# Side-chain swaps in a nanobody against a response regulator receiver protein

Target, a response regulator receiver protein from Methanoregulaceae: MRPPLKIFYMEDDSQLADLLDCRLKKLGYDVCGHADNAGAAVDGIRTSEPDIALLDIELQGRNEGIAVGDYLLNNTDIPFVYMTGHDESEILEQARRTVPDGFLLKPFDERQLRVAVEMAMRKD

Starting nanobody (the binder, numbered sequentially): QVQLVESGGALVQPGGSLRLSCAASGFTSPIRKSRWYRQAPGKEREWVAGMVHNSGLTSYEDSVKGRFTISRDDARNTVYLQMNSLKPEDTAVYYCNVLSGRWYWGQGTQVTVSS

This is the structural model for those sequences.
């Protein structure tokens, strides 16, 4: 049996974080860490070495999720998927420049979450 | 040892098409992601397009959507930019940028759109 994928997530709303954590575990993933800001996320990713990161773009009017995505793009081989509540073209354009492995538009269900993770981990 | 060589840049009339190639050699790991940038005289280098190689997910700068297509040929370890309906404002040096363990830049290829 292969070990479950290790997932790190970044979300600053505690209720949304609890929901996401529960959904990831229900899907059979290993939640290896989480953070609510960019500095903690970078440190946590470094120590937990996840297989994939899920990054909320919209953290209290700051683009801290994109900063973490940019860090991962330039410093690691870790795939990352952005989570966003809005289709704001300026923020999404900044996010696209980091060449993320996917986008999840909030609200999303368990199927959408699983598909996004599977597509980001896909080997072609 | 590791090399990225862009080619395909040319002088072309407005409305014309070009295909840029970015040939990668000496890499020990597959290319995971690629990007195209361009730099017009006196301007900052700007992002044009990006691709995630394992999923085929692509994205484009708004001004090139529908006209430019990023693609790849894994057997040849080559990334492409197909440019259609070229405009004078597309005139620039085009740079390829690939992720294989780390990011590498090519030297650039000149595209000039002028009548």
């Amino acid at each position: 049996m292969r070990p479950p994928l290790k997932i790190f997530y970044m979300e600053d709303d505690s209720q949304l974080a609890d929901l996401l954590d529960c959904r990831l575990k229900k899907l059979g993933y290993d939640v290896c860490g989480h953070a609510d800001n960019a500095g903690a996320a970078v440190d946590g990713i470094r120590t937990s070495e996840p297989d994939i990161a899920l990054l909320d773009i919209e953290l209290q009017g700051r683009n801290e999720g994109i900063a973490v995505g940019d860090y991962l793009l330039n410093n690691t081989d870790i795939p990352f998927v952005y989570m966003t509540g809005h289709d704001e073209s300026e923020i999404l354009e900044q996010a696209r420049r980091t060449v993320p492995d996917g986008f999840l538009l909030k609200p999303f269900d368990e199927r959408q979450l699983r598909v996004a993770v599977e597509m980001a981990m896909r080997k072609d | 040892q590791v090399q990225l060589v862009e080619s395909g840049g040319a002088l072309v009339q407005p409305g014309g098409s070009l295909r840029l190639s970015c040939a990668a050699s000496g890499f020990t790991s597959p290319i995971r992601k690629s990007r195209w940038y361009r730099q017009a005289p006196g301007k900052e280098r700007e992002w044009v397009a990006g691709m995630v190689h394992n999923s085929g997910l692509t994205s484009y700068e708004d001004s090139v959507k529908g006209r430019f297509t990023i693609s790849r040929d894994d057997a040849r370890n080559t990334v492409y930019l197909q440019m259609n309906s070229l405009k004078p404002e597309d005139t620039a040096v085009y740079y390829c940028n690939v992720l294989s363990g780390r990011w590498y830049w090519g030297q650039g290829t000149q595209v000039t759109v002028s009548s």

All structures, and all calls on whether a swap helped, hurt or preserved binding, were computed rather than measured.

## Step 1: N54->H

Carrying N54->H in CDR2, the binder was predicted to bind about like its parent, the starting design. Asparagine had hydrogen-bonded to the backbone of target R122. Histidine bonded to the backbone of target A120 instead, and both rested against R122. One polar contact apparently substituted for another, and N54 stayed.

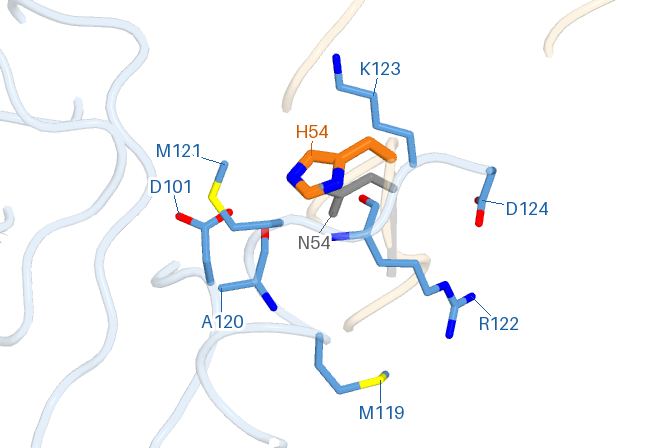
N54->H near target A120 and R122, with the old side chain gray, the new one orange and target residues blue. These views use one predicted model apiece and draw its polar contacts as dashes; only those that persist from model to model count as bonds in the text.

## Step 2: R32->E

R32->E in CDR1 sharply weakened predicted binding. Arginine had lain against target loop residue D77, forming a salt bridge and a hydrogen bond to its backbone. The glutamate variant could not be placed reliably, plausibly because attraction to D77 had become repulsion.

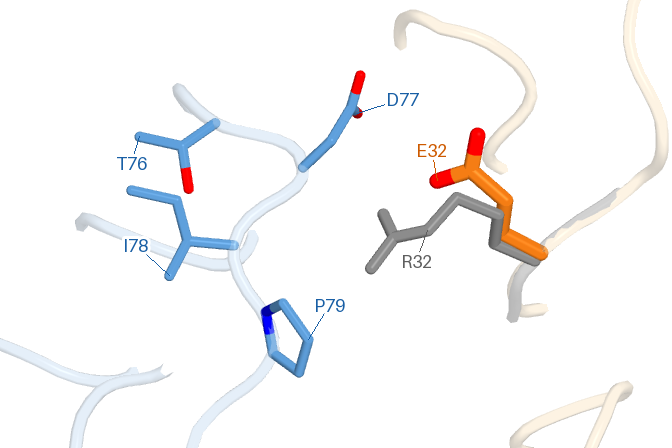
R32->E beside target D77.

## Step 3: R35->T

With R35->T in CDR1, the binder fell far short of the parent in modeled binding. Arginine had hydrogen-bonded to the backbone of target R97, in a helix, and leaned on target V99. Threonine gave no dependable complex and was probably too short to do either job.

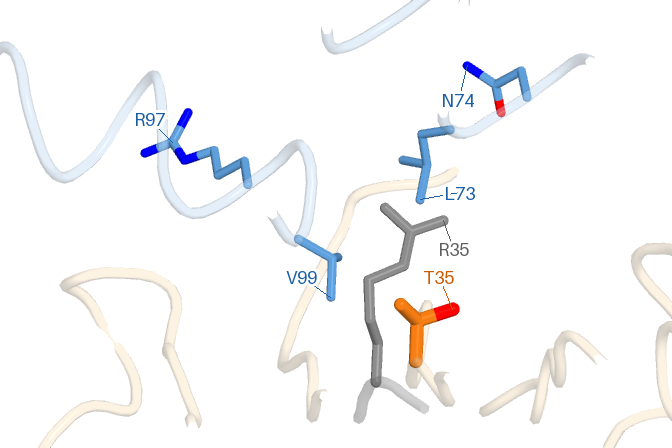
R35->T near target R97 and V99.

## Step 4: S55->N

S55->N was modeled in CDR2 and appeared to enhance binding. Serine had only grazed target M119 and R122, whereas asparagine hydrogen-bonded to the backbones of target D101 and M119. Its longer reach and amide group likely made those bonds possible. This variant became the parent.

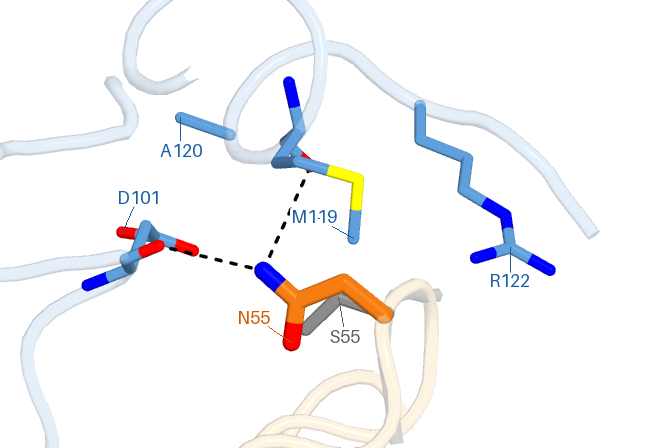
S55->N among target D101, M119 and R122.

## Step 5: N55->F

By the model's reckoning, the N55->F variant was a much weaker binder than the new parent, and its placement was uncertain. A phenyl ring could not replace the amide's hydrogen bonds to the target D101 and M119 backbones, and its bulk may have crowded the site.

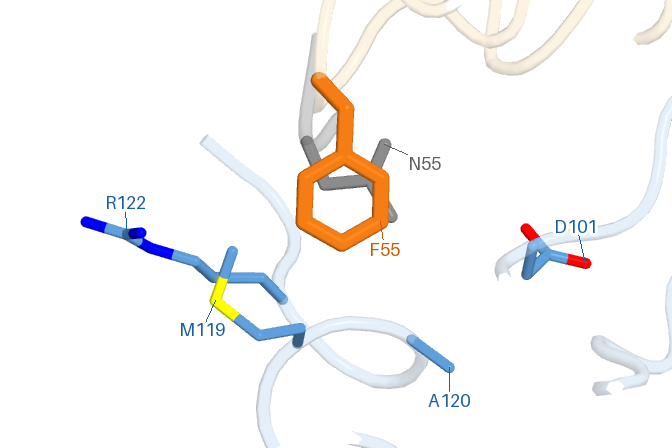
N55->F near target D101 and M119.

## Step 6: K33->P

Against the parent, K33->P in CDR1 likely lost heavily on binding. Lysine had packed against target L73 and V99, hydrogen-bonded to the V99 backbone and formed a salt bridge with target D101. No trustworthy pose emerged with proline, which lacks both reach and charge and may also have distorted the binder's backbone.

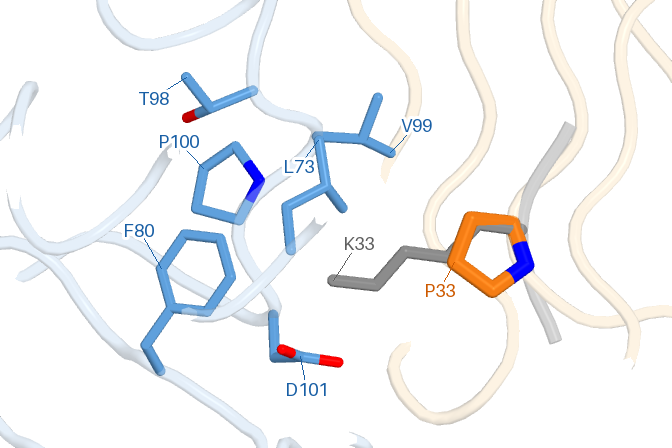
K33->P laid onto the earlier design's pose, near target L73, V99 and D101.

## Step 7: K33->R

Carrying K33->R, the binder was predicted to bind far worse than the parent. The positive charge remained, yet the model found no convincing complex. Arginine's broader tip may have fitted poorly where lysine had lain against target L73 and V99 and paired with target D101.

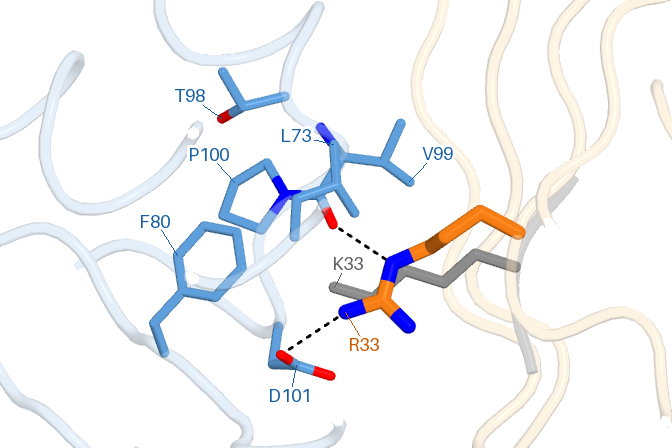
K33->R near target L73, V99 and D101.

## Step 8: R35->N

R35->N greatly weakened predicted binding and left the binder's position unresolved. Asparagine can donate hydrogen bonds but, like threonine, probably could not span the distance to the target R97 backbone or cover target V99 as arginine had.

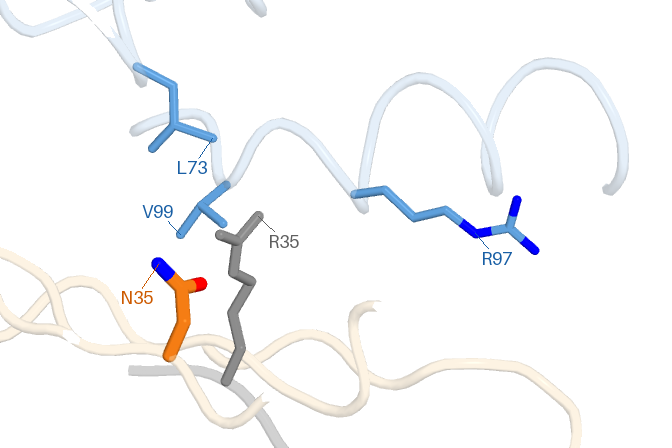
R35->N near target R97 and V99.

## Step 9: N55->M

The binder with N55->M badly underperformed the parent in predicted binding and had no reliable pose. Methionine is flexible, but like phenylalanine it gave up the amide that had bonded to the target D101 and M119 backbones. Both results suggested a need for a compact polar group here.

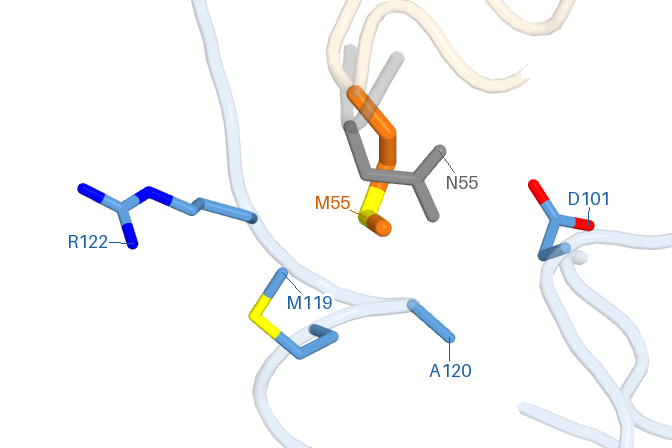
N55->M near target D101 and M119.

## Step 10: R35->V

When R35->V was modeled, it appeared to impair binding. The hydrogen bond to the target R97 backbone disappeared, valine only brushed target V99, and binder V52 also lost its packing on V99. Short reach again seemed responsible, though the contacts did not explain why valine cost less than threonine or asparagine. R35 stayed.

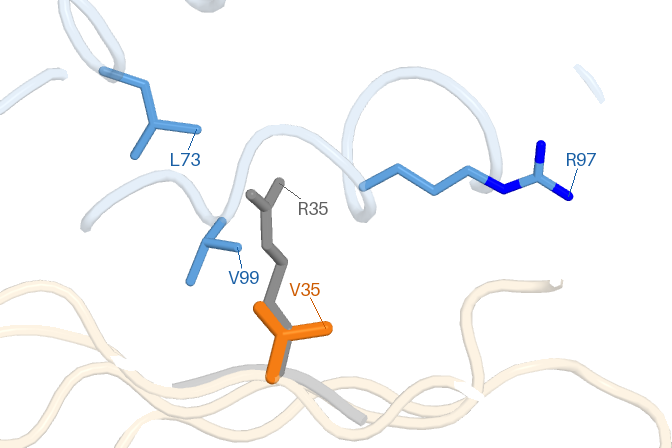
R35->V near target R97 and V99.

## Step 11: W103->S

By the model's reckoning, W103->S in CDR3 made a stronger binder than the parent. Tryptophan had rested on target L73 and hydrogen-bonded to target N74, both helix residues. Serine also bonded to N74, packed against it and added a backbone-to-backbone hydrogen bond with it.

Elsewhere, binder L99 now packed on target L73, and new backbone-to-backbone bonds joined binder G101 to target T76 and binder N54 to target D124. Binder N55 lost its bond to target D101. Removing the large ring may have let CDR3 settle closer to the target. This variant became the parent.

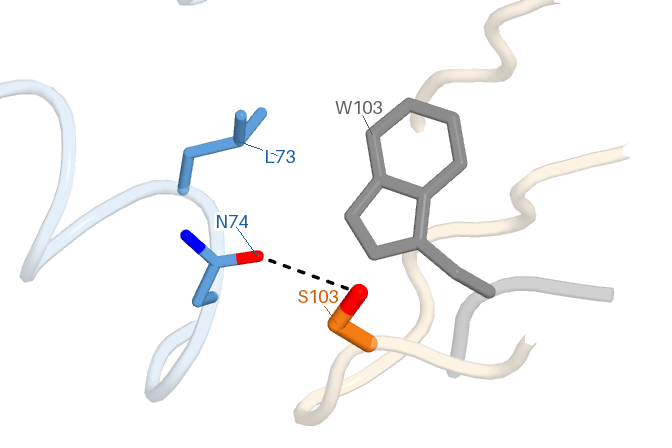
W103->S beside target L73 and N74.

## Step 12: S100->L

Against that parent, S100->L in CDR3 likely tied on binding. Serine and leucine both made only glancing contact with target D77, so the added hydrophobic surface apparently found nothing to bury. S100 stayed.

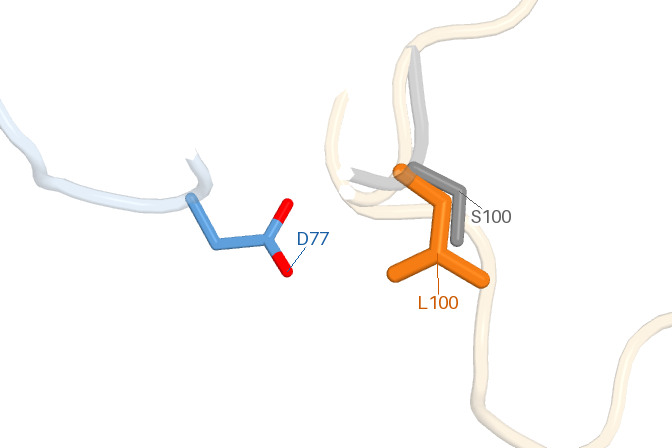
S100->L near target D77.

## Step 13: R102->L

Carrying R102->L in CDR3, the binder was expected to bind far worse than the parent. Arginine had merely skimmed target N74, and leucine made no stable contact. However, the backbone bonds from binder G101 to target T76 and from binder N54 to target D124 were lost. R102 may therefore have mattered indirectly, by supporting the loop's shape or placement.

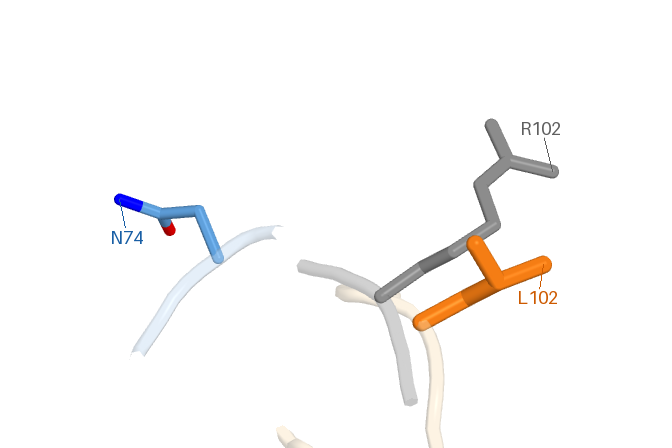
R102->L near target N74.

## Step 14: G101->N

G101->N in CDR3 weakened predicted binding. Glycine's backbone had hydrogen-bonded to the backbone of target T76 and to target D77, whereas asparagine only lightly touched target N75 and T76. The close approach probably depended on glycine's small size or backbone freedom.

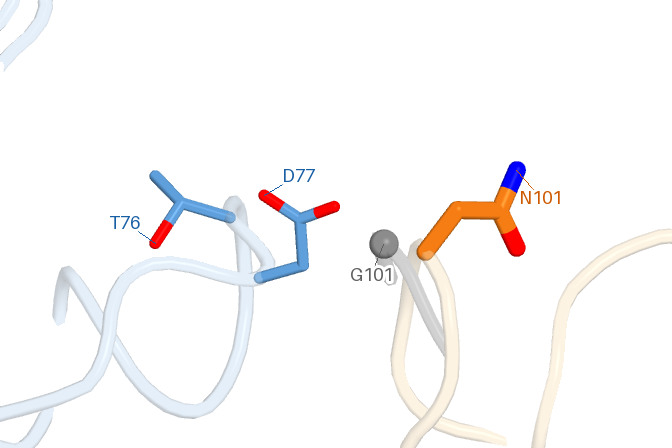
G101->N near target T76 and D77.

## Step 15: V52->F

With V52->F in CDR2, the binder trailed the parent by a wide margin in modeled binding. Valine had sat against target V99, while the phenylalanine variant could not be positioned with confidence. The ring was presumably too large for this hydrophobic contact.

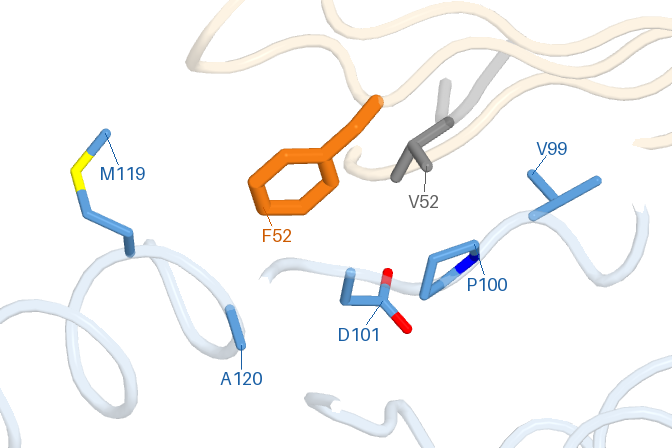
V52->F near target V99.

## Step 16: K33->R

K33->R was modeled again, now in the parent containing S103, and appeared to impair binding severely. This time arginine retained lysine's packing on target L73 and V99, the bond to the V99 backbone and the salt bridge with target D101. It also touched target strand residue F80. These contacts did not explain the loss, but both backgrounds favored lysine.

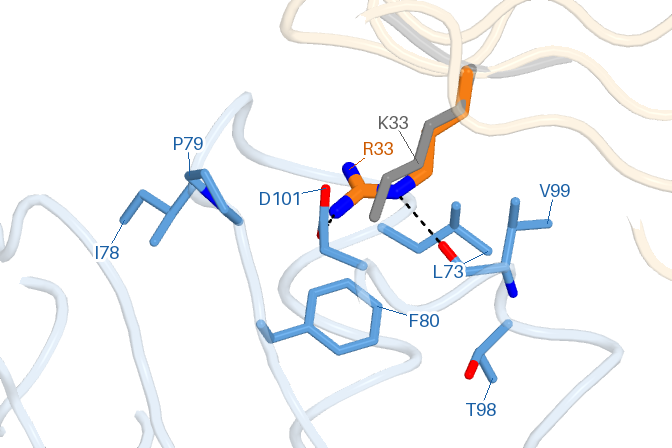
K33->R among target L73, F80, V99 and D101.

## Step 17: M51->L

By the model's reckoning, M51->L in CDR2 gave about as good a binder as the parent. Both hydrophobic side chains lay at the fringe of target V99, so the swap apparently changed little. M51 stayed.

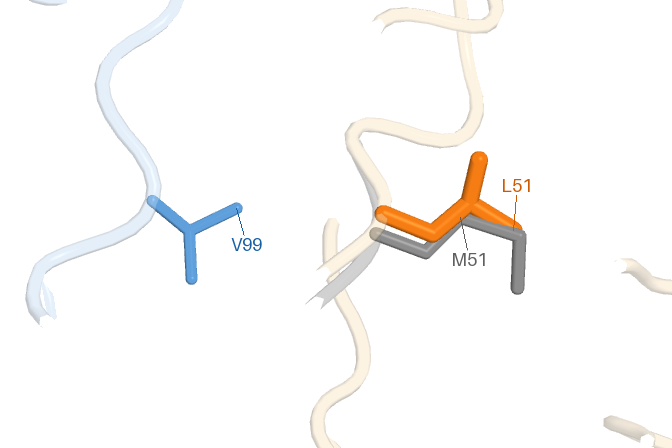
M51->L near target V99.

## The resulting design

The best design carried S55->N + W103->S. It was predicted to bind far better than the starting nanobody, and its interface was modeled with confidence.

Final sequence: QVQLVESGGALVQPGGSLRLSCAASGFTSPIRKSRWYRQAPGKEREWVAGMVHNNGLTSYEDSVKGRFTISRDDARNTVYLQMNSLKPEDTAVYYCNVLSGRSYWGQGTQVTVSS

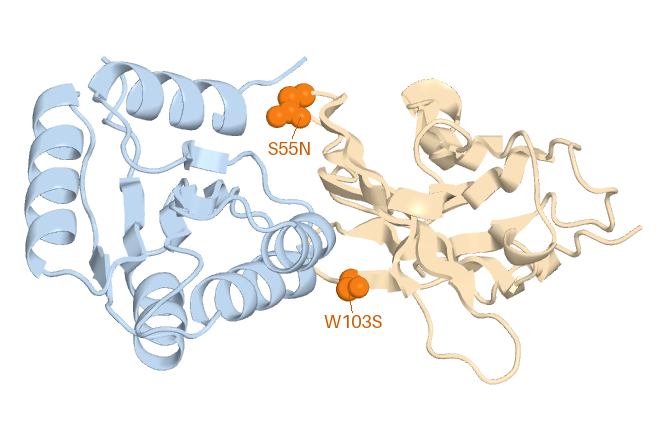
The whole final complex, with the target pale blue, the binder pale orange and the side chains changed by S55->N + W103->S as orange spheres.

## What this target wanted from a binder

The predictions favored long, positively charged CDR1 side chains: R32 for target D77, K33 for target L73, V99 and D101, and R35 for target V99 and the R97 backbone. Charge reversal at 32, shortening at 35, and proline or even arginine at 33 were all disfavored.

In CDR2, they favored the modest hydrophobic V52 against target V99 and the compact polar N55 at the target M119 backbone. Larger nonpolar replacements at either position were changes to avoid.

In CDR3, they favored the small S103 and G101, whose backbones bonded to target N74 and T76, with binder L99 covering target L73. R102 was worth keeping despite its slight direct contact. Binder positions 51, 54 and 100 each tolerated the one swap tried.

The binder's framework also made contacts, with W47 on target R96 and R97, S59 on R96, and salt bridges from D62 to target R96 and R72 to target D124. Binder E61 remained near the like-charged target E93. None of these positions was varied, so their importance was untested.